# Designing a minibinder for a metallo-beta-lactamase domain

The target is a metallo-beta-lactamase domain-containing protein from Eubacteriales.

Target sequence: MCRIYTGFMNRMYDIFTAIFVGMNHVNPIDTGKITENLFVIRTGTANFYIYKSKNNMISFDAGFGKNHIINELHSLNIDPGCITHIFLTHSDFDHADGVSLFKNAKVYLSSDEEQMITRRKARMSGFIYNSKVRGKYYLLNDNDVITVGTTKIKAIATPGHTPGSMSYLVNDSILIVGDSFRIINGKVCTIKYYNMDTKKQEESIRKLARLKNVKIACTGHRGYTKKFNEAIRGWK

Starting binder: MFEEAFVKLFDELIKKFKNGEISPEEMKRILMEFFQSFKESTNKNPEVYEKAMAELQFLVYKKLTELEEEEEEE

A model of the two together, with the target as the first chain:
Amino acid sequence: MCRIYTGFMNRMYDIFTAIFVGMNHVNPIDTGKITENLFVIRTGTANFYIYKSKNNMISFDAGFGKNHIINELHSLNIDPGCITHIFLTHSDFDHADGVSLFKNAKVYLSSDEEQMITRRKARMSGFIYNSKVRGKYYLLNDNDVITVGTTKIKAIATPGHTPGSMSYLVNDSILIVGDSFRIINGKVCTIKYYNMDTKKQEESIRKLARLKNVKIACTGHRGYTKKFNEAIRGWK
Amino acid sequence: MFEEAFVKLFDELIKKFKNGEISPEEMKRILMEFFQSFKESTNKNPEVYEKAMAELQFLVYKKLTELEEEEEEE
């Protein structure tokens, strides 16, 4: 039974990944190393990111599909048990499904996203709801700063995709935005058809455009750029 | 409605797979045909296409998550 479902789940995962990549113009990048401390993980149609410090391994989002998450992490010699912290950008399934895999991690998300994970607010059409985050979690507000060892993580509220969408600024230079924007042809754009409030997303992008010294910006569906100032220029 | 049609198709395919009536390769073909037909029927109106596609994508994620949770509870 379990082997049949595992093989079937992997096949269904691959089928829908191929369909959505082809139809939705999502273009996640393959699992790999961005810098000595920053890694990108591909699970299906999305990327999530891991920042590694001396004593801590910090995940930004958690991916989708537990078997695929495990395989992608193992390709980087990362044990899921070594993840000490998860900062969720939001609670859509492709970002939050994998949280339960990381049994040793403290989990953080926006206080404004709690309505989504408790299903007090529907994601779409009045009946489509986001992932539940089971177990203990910690709520963040705009401008909260969490220090993990020597790593500084600033939470920046960027609502629009969801009410509690959050971007994270790591050591003042790495910006992880989830789905608060995407990058098309080197330029920051909205994600119109997946947003709960596109006008708010536009305001949030303008808020991010004020950041200085961002060296790397990381997105949930179109990988990362080392040219953030160029990409965000039209939003200043 | 494409959401209703997808749910009926998905539930039927799961049932047939559990009964041994179709292979994963047959399921892949049928699903790809559904999404191709959906694309062909909606691509004249990009806003309708994009909204419906987003809803279908979330329904897929929901269904896959439910199946994955079912597997874990066994």

Every structure and effect on binding described here is computed, not measured.

## The binder's C-terminal end

Does Glu68→Trp leave predicted affinity intact? Prediction: yes, it is about the same. Glu68, in binder helix 3, lies near the like-charged target Asp97, whereas tryptophan packs against target Met9, Tyr13, Phe64 and Gly65. These contacts do not explain the lack of gain. The starting binder remains the parent sequence.

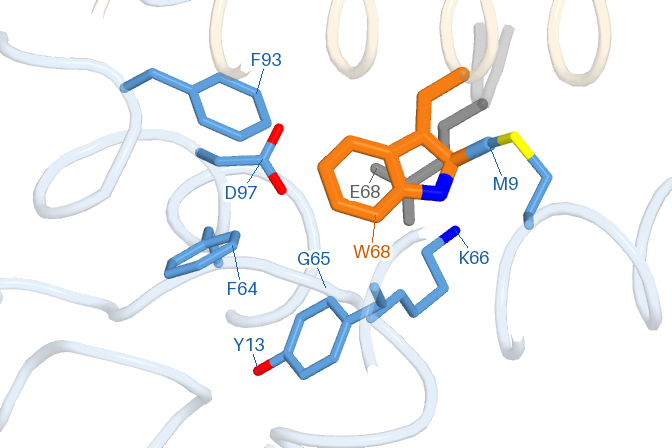
Glu68→Trp near target Met9, Tyr13 and Phe64, with the old side chain gray, the new one orange and target residues blue. Each close-up shows one of several predicted models, with close polar atoms joined by dashes; the text goes by what most predictions agree on, which may be fewer bonds.

Would Glu25→Asp, Glu50→Tyr and Glu68→Phe be a step backward? Prediction: no, more like standing still. Binder Tyr50 settles against target Tyr193, and Phe68 against target Met9 and Phe64. However, shortening Glu25 in helix 2 loses its salt bridge to target Arg11. Gains and losses may cancel, and the parent sequence stays.

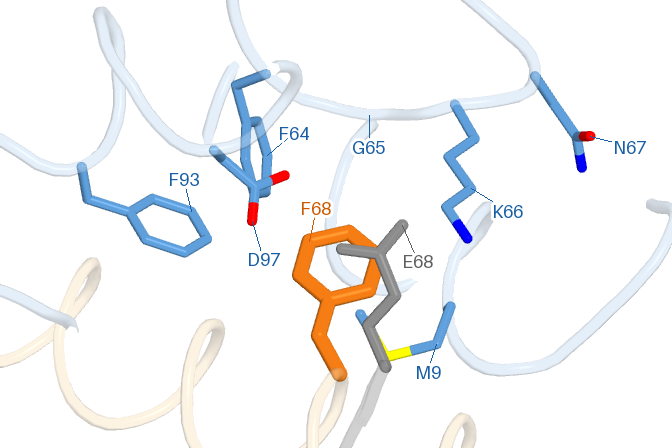
Glu68→Phe near target Met9, Phe64 and Asp97.

Suppose we can afford only improvements: does Glu71→Val with Glu74→Gln qualify? Prediction: it qualifies; binding goes up. Valine keeps the glutamate's contact with target Tyr5 and adds Met9, plausibly suiting these nonpolar neighbours. The terminal Gln74 grazes target Cys2 and Tyr5, where glutamate had no lasting contact. Neither mutation is isolated, and both enter the parent sequence.

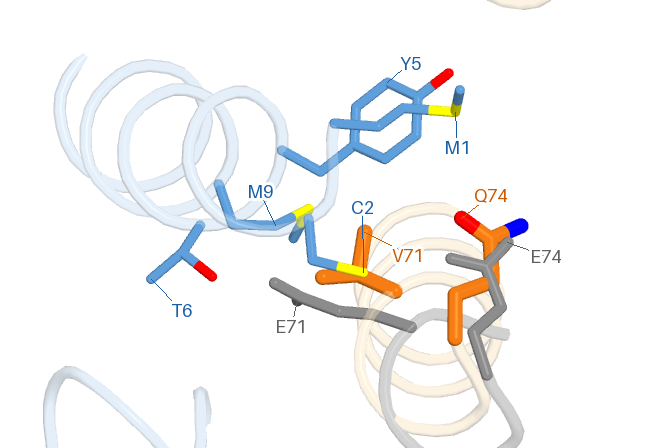
Glu71→Val and Glu74→Gln near target Cys2, Tyr5 and Met9.

## Around target Phe8 and Tyr193

Could you say whether Pro24→Glu is favourable? Prediction: yes, favourable. In binder helix 2, proline only rests against target Arg11. Glutamate forms a salt bridge with it and also touches target Phe8. Binder Glu25 gives up its own bridge to that arginine, so position 24 may simply be better placed for the pairing. The mutation is kept.

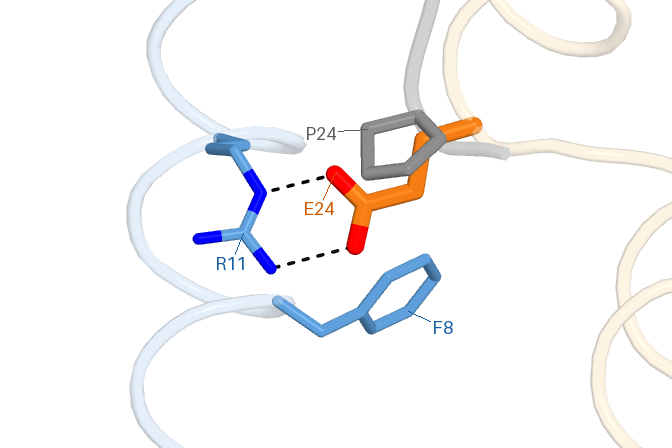
Pro24→Glu beside target Phe8 and Arg11.

Does predicted affinity survive Phe17→Leu with Lys62→Asp? Prediction: no, it drops sharply. Leu17, in helix 1, still touches target Phe8, while Asp62, in helix 3, loses lysine's faint contact with target Phe127. The binder shifts, and its Phe6 and Phe10 leave target Phe16. Either mutation could be responsible, and neither is kept.

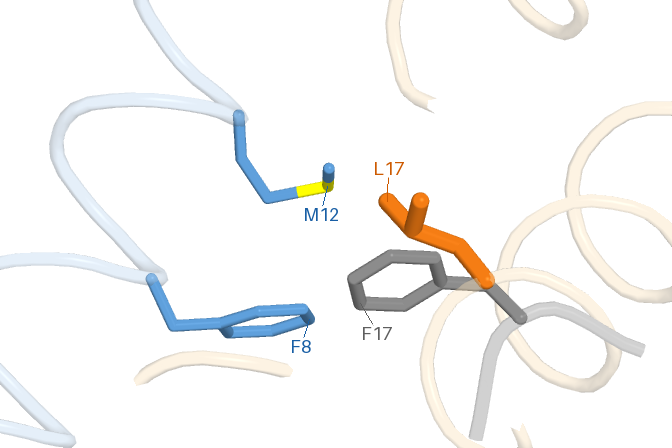
Phe17→Leu near target Phe8 and Met12, with the old binder laid onto the new pose.

Would Glu50→Gln set the binder back? Prediction: yes, binding worsens. Early in helix 3, Glu50 contacts target Asn24 and Tyr193, with a backbone hydrogen bond to Asn24. Glutamine gains a hydrogen bond to the tyrosine but lets go of the asparagine, apparently a poor trade in this pose. The parent sequence stands.

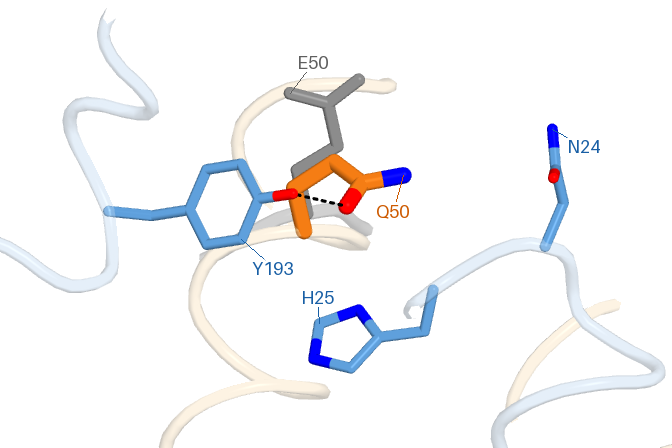
Glu50→Gln near target Asn24 and Tyr193.

Do Phe17→Leu, Lys18→Arg and Glu47→Asp earn a place in a budget reserved for improvements? Prediction: they don't; binding falls steeply. Position 18 has no stable target contact either way. The shorter Asp47 trades a salt bridge with target Lys192 for a hydrogen bond to Tyr193. Leu17 still meets target Phe8, but binder Ile14, Glu24 and Met27 lose it, suggesting looser packing. The variant is dropped.

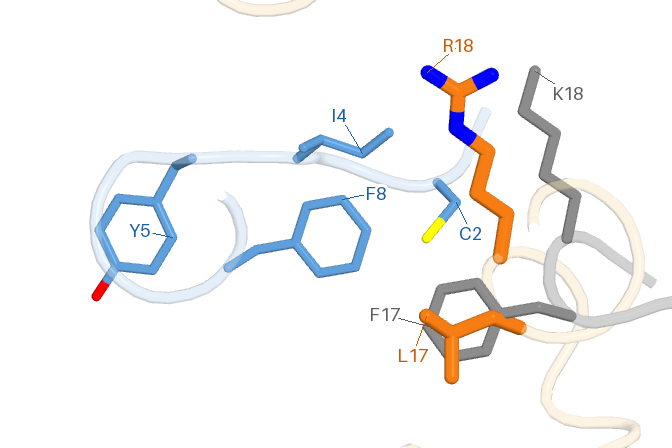
Phe17→Leu and Lys18→Arg near target Tyr5 and Phe8.

Is Ala54→Val a favourable mutation? Prediction: no, unfavourable. Ala54, in helix 3, sits against target Tyr193 and Tyr194. Valine keeps both and adds target Met124, so the contacts alone don't explain the decline. A branched side chain may crowd this spot, and valine also suits helices less well. Alanine stays.

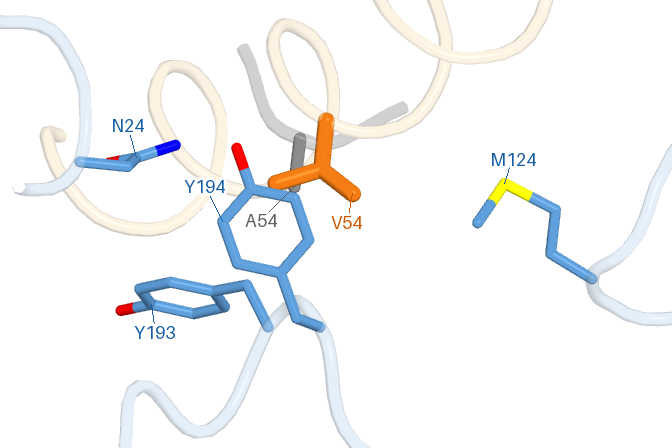
Ala54→Val among target Met124, Tyr193 and Tyr194.

## Along helix 3 and its neighbours

Do Leu64→Met, Leu67→Phe and Glu72→Gln preserve predicted affinity? Prediction: no, it drops. Binder Met64 gains target Met9 and Met12 but loses Phe64, and Phe67 adds target Tyr5. Gln72 gives up the salt bridge to target Lys66, while binder Glu68 loses a hydrogen bond to target Tyr13. The extra packing perhaps cannot repay these polar losses. We keep the parent sequence.

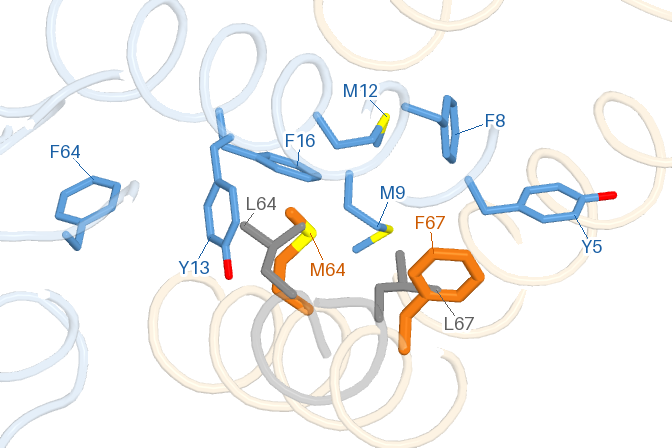
Leu64→Met and Leu67→Phe near target Tyr5, Met9, Met12 and Phe64.

Is Lys62→Asp with Glu72→Ala a step backward? Prediction: yes, a large one. Ala72 cannot pair with target Lys66, and Asp62 again loses the light touch on target Phe127. Binder Tyr61 also loses target Thr45 and Asp94. Each position has now featured in two setbacks, though never alone. Both mutations are discarded.

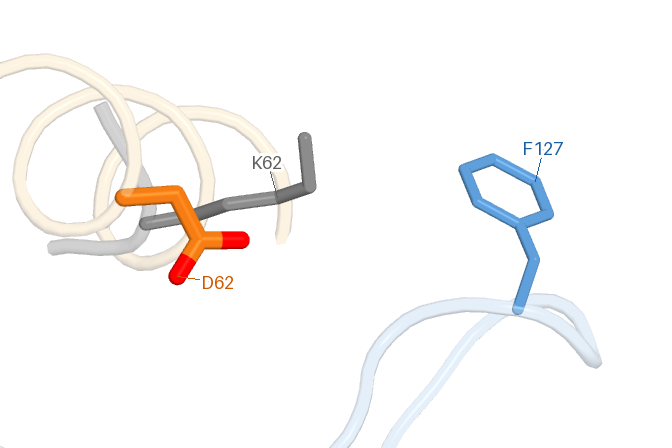
Lys62→Asp near target Phe127.

If only gains are worth paying for, do Phe17→Leu, Lys51→Ile and Glu68→Met qualify? Prediction: they don't; binding goes far down. Ile51 touches target Tyr193, as lysine did. Met68 swaps the hydrogen bond to target Tyr13 for packing against Tyr5, Met9 and Phe64. Leu17 leaves target Phe8 and only brushes Met12 and Ile15. Its presence in three steep declines makes it a suspect, without proof. The parent sequence is unchanged.

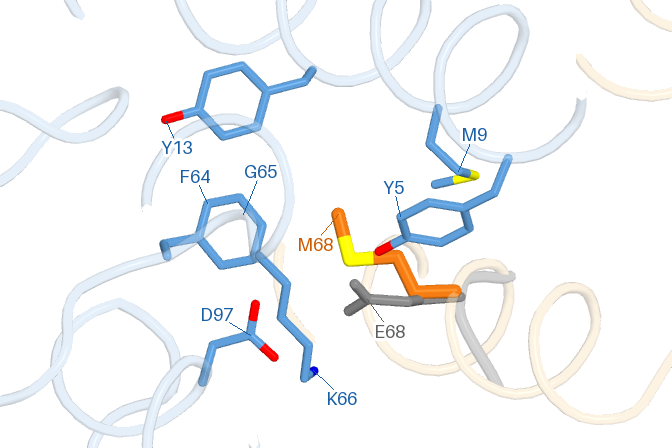
Glu68→Met near target Tyr5, Met9, Tyr13 and Phe64.

How about Phe17→Met, Phe35→Met and Glu50→Gln: are they favourable together? Prediction: yes, favourable. The binder shifts, and Met17 extends beyond target Phe8 to Arg11, Met12 and Ile15. Met35, in helix 2, keeps target Ile19 and Phe20 and exchanges Phe16 for Met23. Gln50, harmful alone, now hydrogen-bonds to both target Asn24 and Tyr193. Flexible methionines may permit a better fit, though no single mutation can claim the gain. All three join the parent sequence.

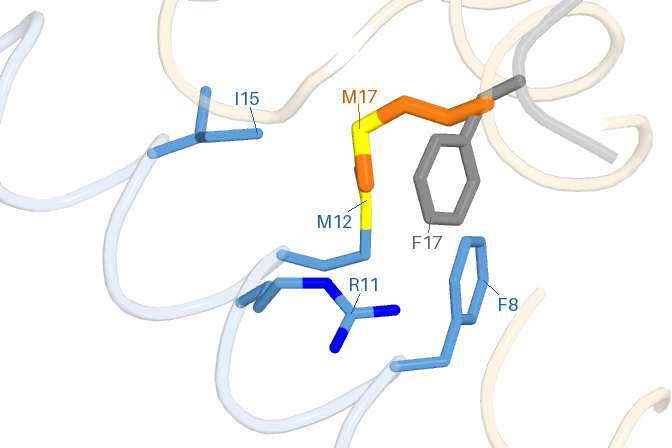
Phe17→Met near target Phe8, Arg11, Met12 and Ile15, with the old binder laid onto the new pose.

## Target Ile128 and the helix bearing Met12

Does Phe10→Tyr with Leu59→Ala leave predicted affinity intact? Prediction: no, it falls sharply. In helix 1, Phe10 packs against target Met12, which the more polar tyrosine only skims. In helix 3, alanine hardly reaches target Ile128, where leucine rested. Both mutations thin out hydrophobic contact, a likely cost, and neither is kept.

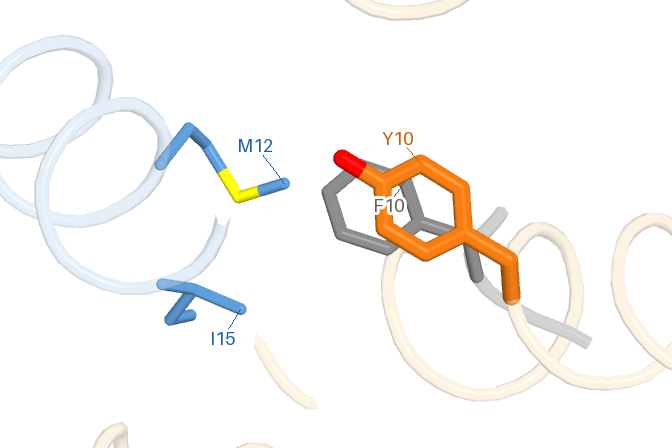
Phe10→Tyr near target Met12 and Ile15.

Would Glu24→Ser with Leu59→Ala be a step backward? Prediction: yes, binding worsens greatly. Glu24 no longer bridges to target Arg11 in this parent sequence, and lies near the like-charged target Asp14. Serine removes that charge but loses target Ile15. Ala59 again scarcely touches target Ile128, and binder Tyr61 loses its hydrogen bond to target Asp97. The variant is set aside.

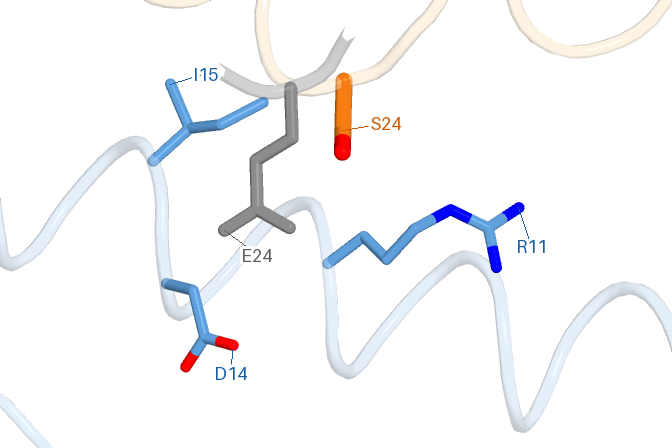
Glu24→Ser near target Arg11, Asp14 and Ile15.

On the same strict budget, does Phe6→Tyr with Leu59→Ala qualify? Prediction: it doesn't; binding drops steeply. Tyr6, in helix 1, only grazes target Ile19, where phenylalanine packed, and Ala59 has no lasting target contact. All three Ala59 variants fare badly and separate binder Met35 from target Phe20. Leu59 may therefore steady the wider interface, although it is never mutated alone. The parent sequence stays.

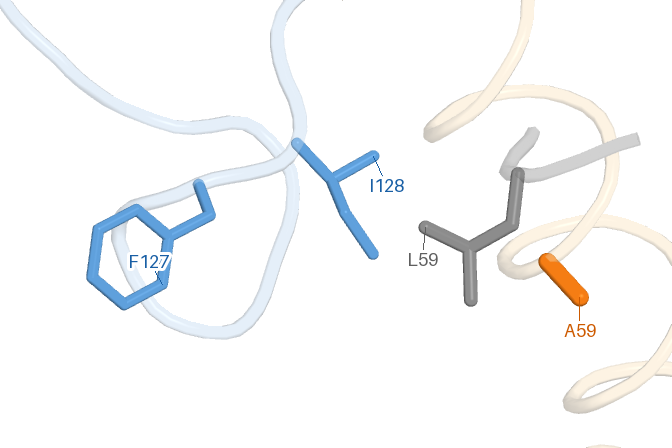
Leu59→Ala near target Phe127 and Ile128.

## What the target wants

The best design carries Phe17→Met, Pro24→Glu, Phe35→Met, Glu50→Gln, Glu71→Val and Glu74→Gln. It is predicted to bind far better than the starting binder, with a confidently modelled interface.

Final binder: MFEEAFVKLFDELIKKMKNGEISEEEMKRILMEFMQSFKESTNKNPEVYQKAMAELQFLVYKKLTELEEEVEEQ

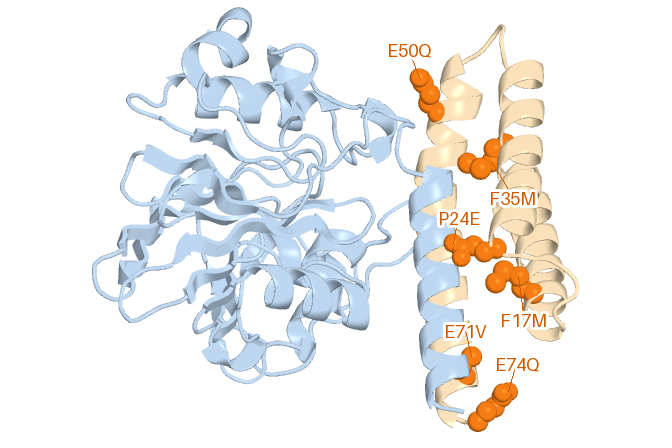
The final complex, with the target pale blue, the binder pale orange and side chains that differ from the start as orange spheres.

The predictions favor hydrophobic side chains along the target's helical face from Tyr5 to Phe20, supplied by binder Phe6, Phe10, Met17, Met35, Val60, Leu64, Leu67 and Val71. Binder Phe58 and Leu59 cover target Ile128, Tyr61 meets target Phe64 and Phe93, and a small residue at binder position 54 suits target Tyr193 and Tyr194.

Polar contacts complete the modelled interface. Binder Glu47 and Glu72 pair with target Lys192 and Lys66, and binder Glu68 hydrogen-bonds to target Tyr13. In the binder, glutamate is preferred to proline at 24, while the value of Gln50 appears to depend on its surroundings.

The predictions argue against valine at binder position 54 and show no gain from aromatics at 68. Less certainly, since these appear only in combinations, they favor avoiding leucine at 17, alanine at 59, aspartate at 62 and loss of the charge at 72.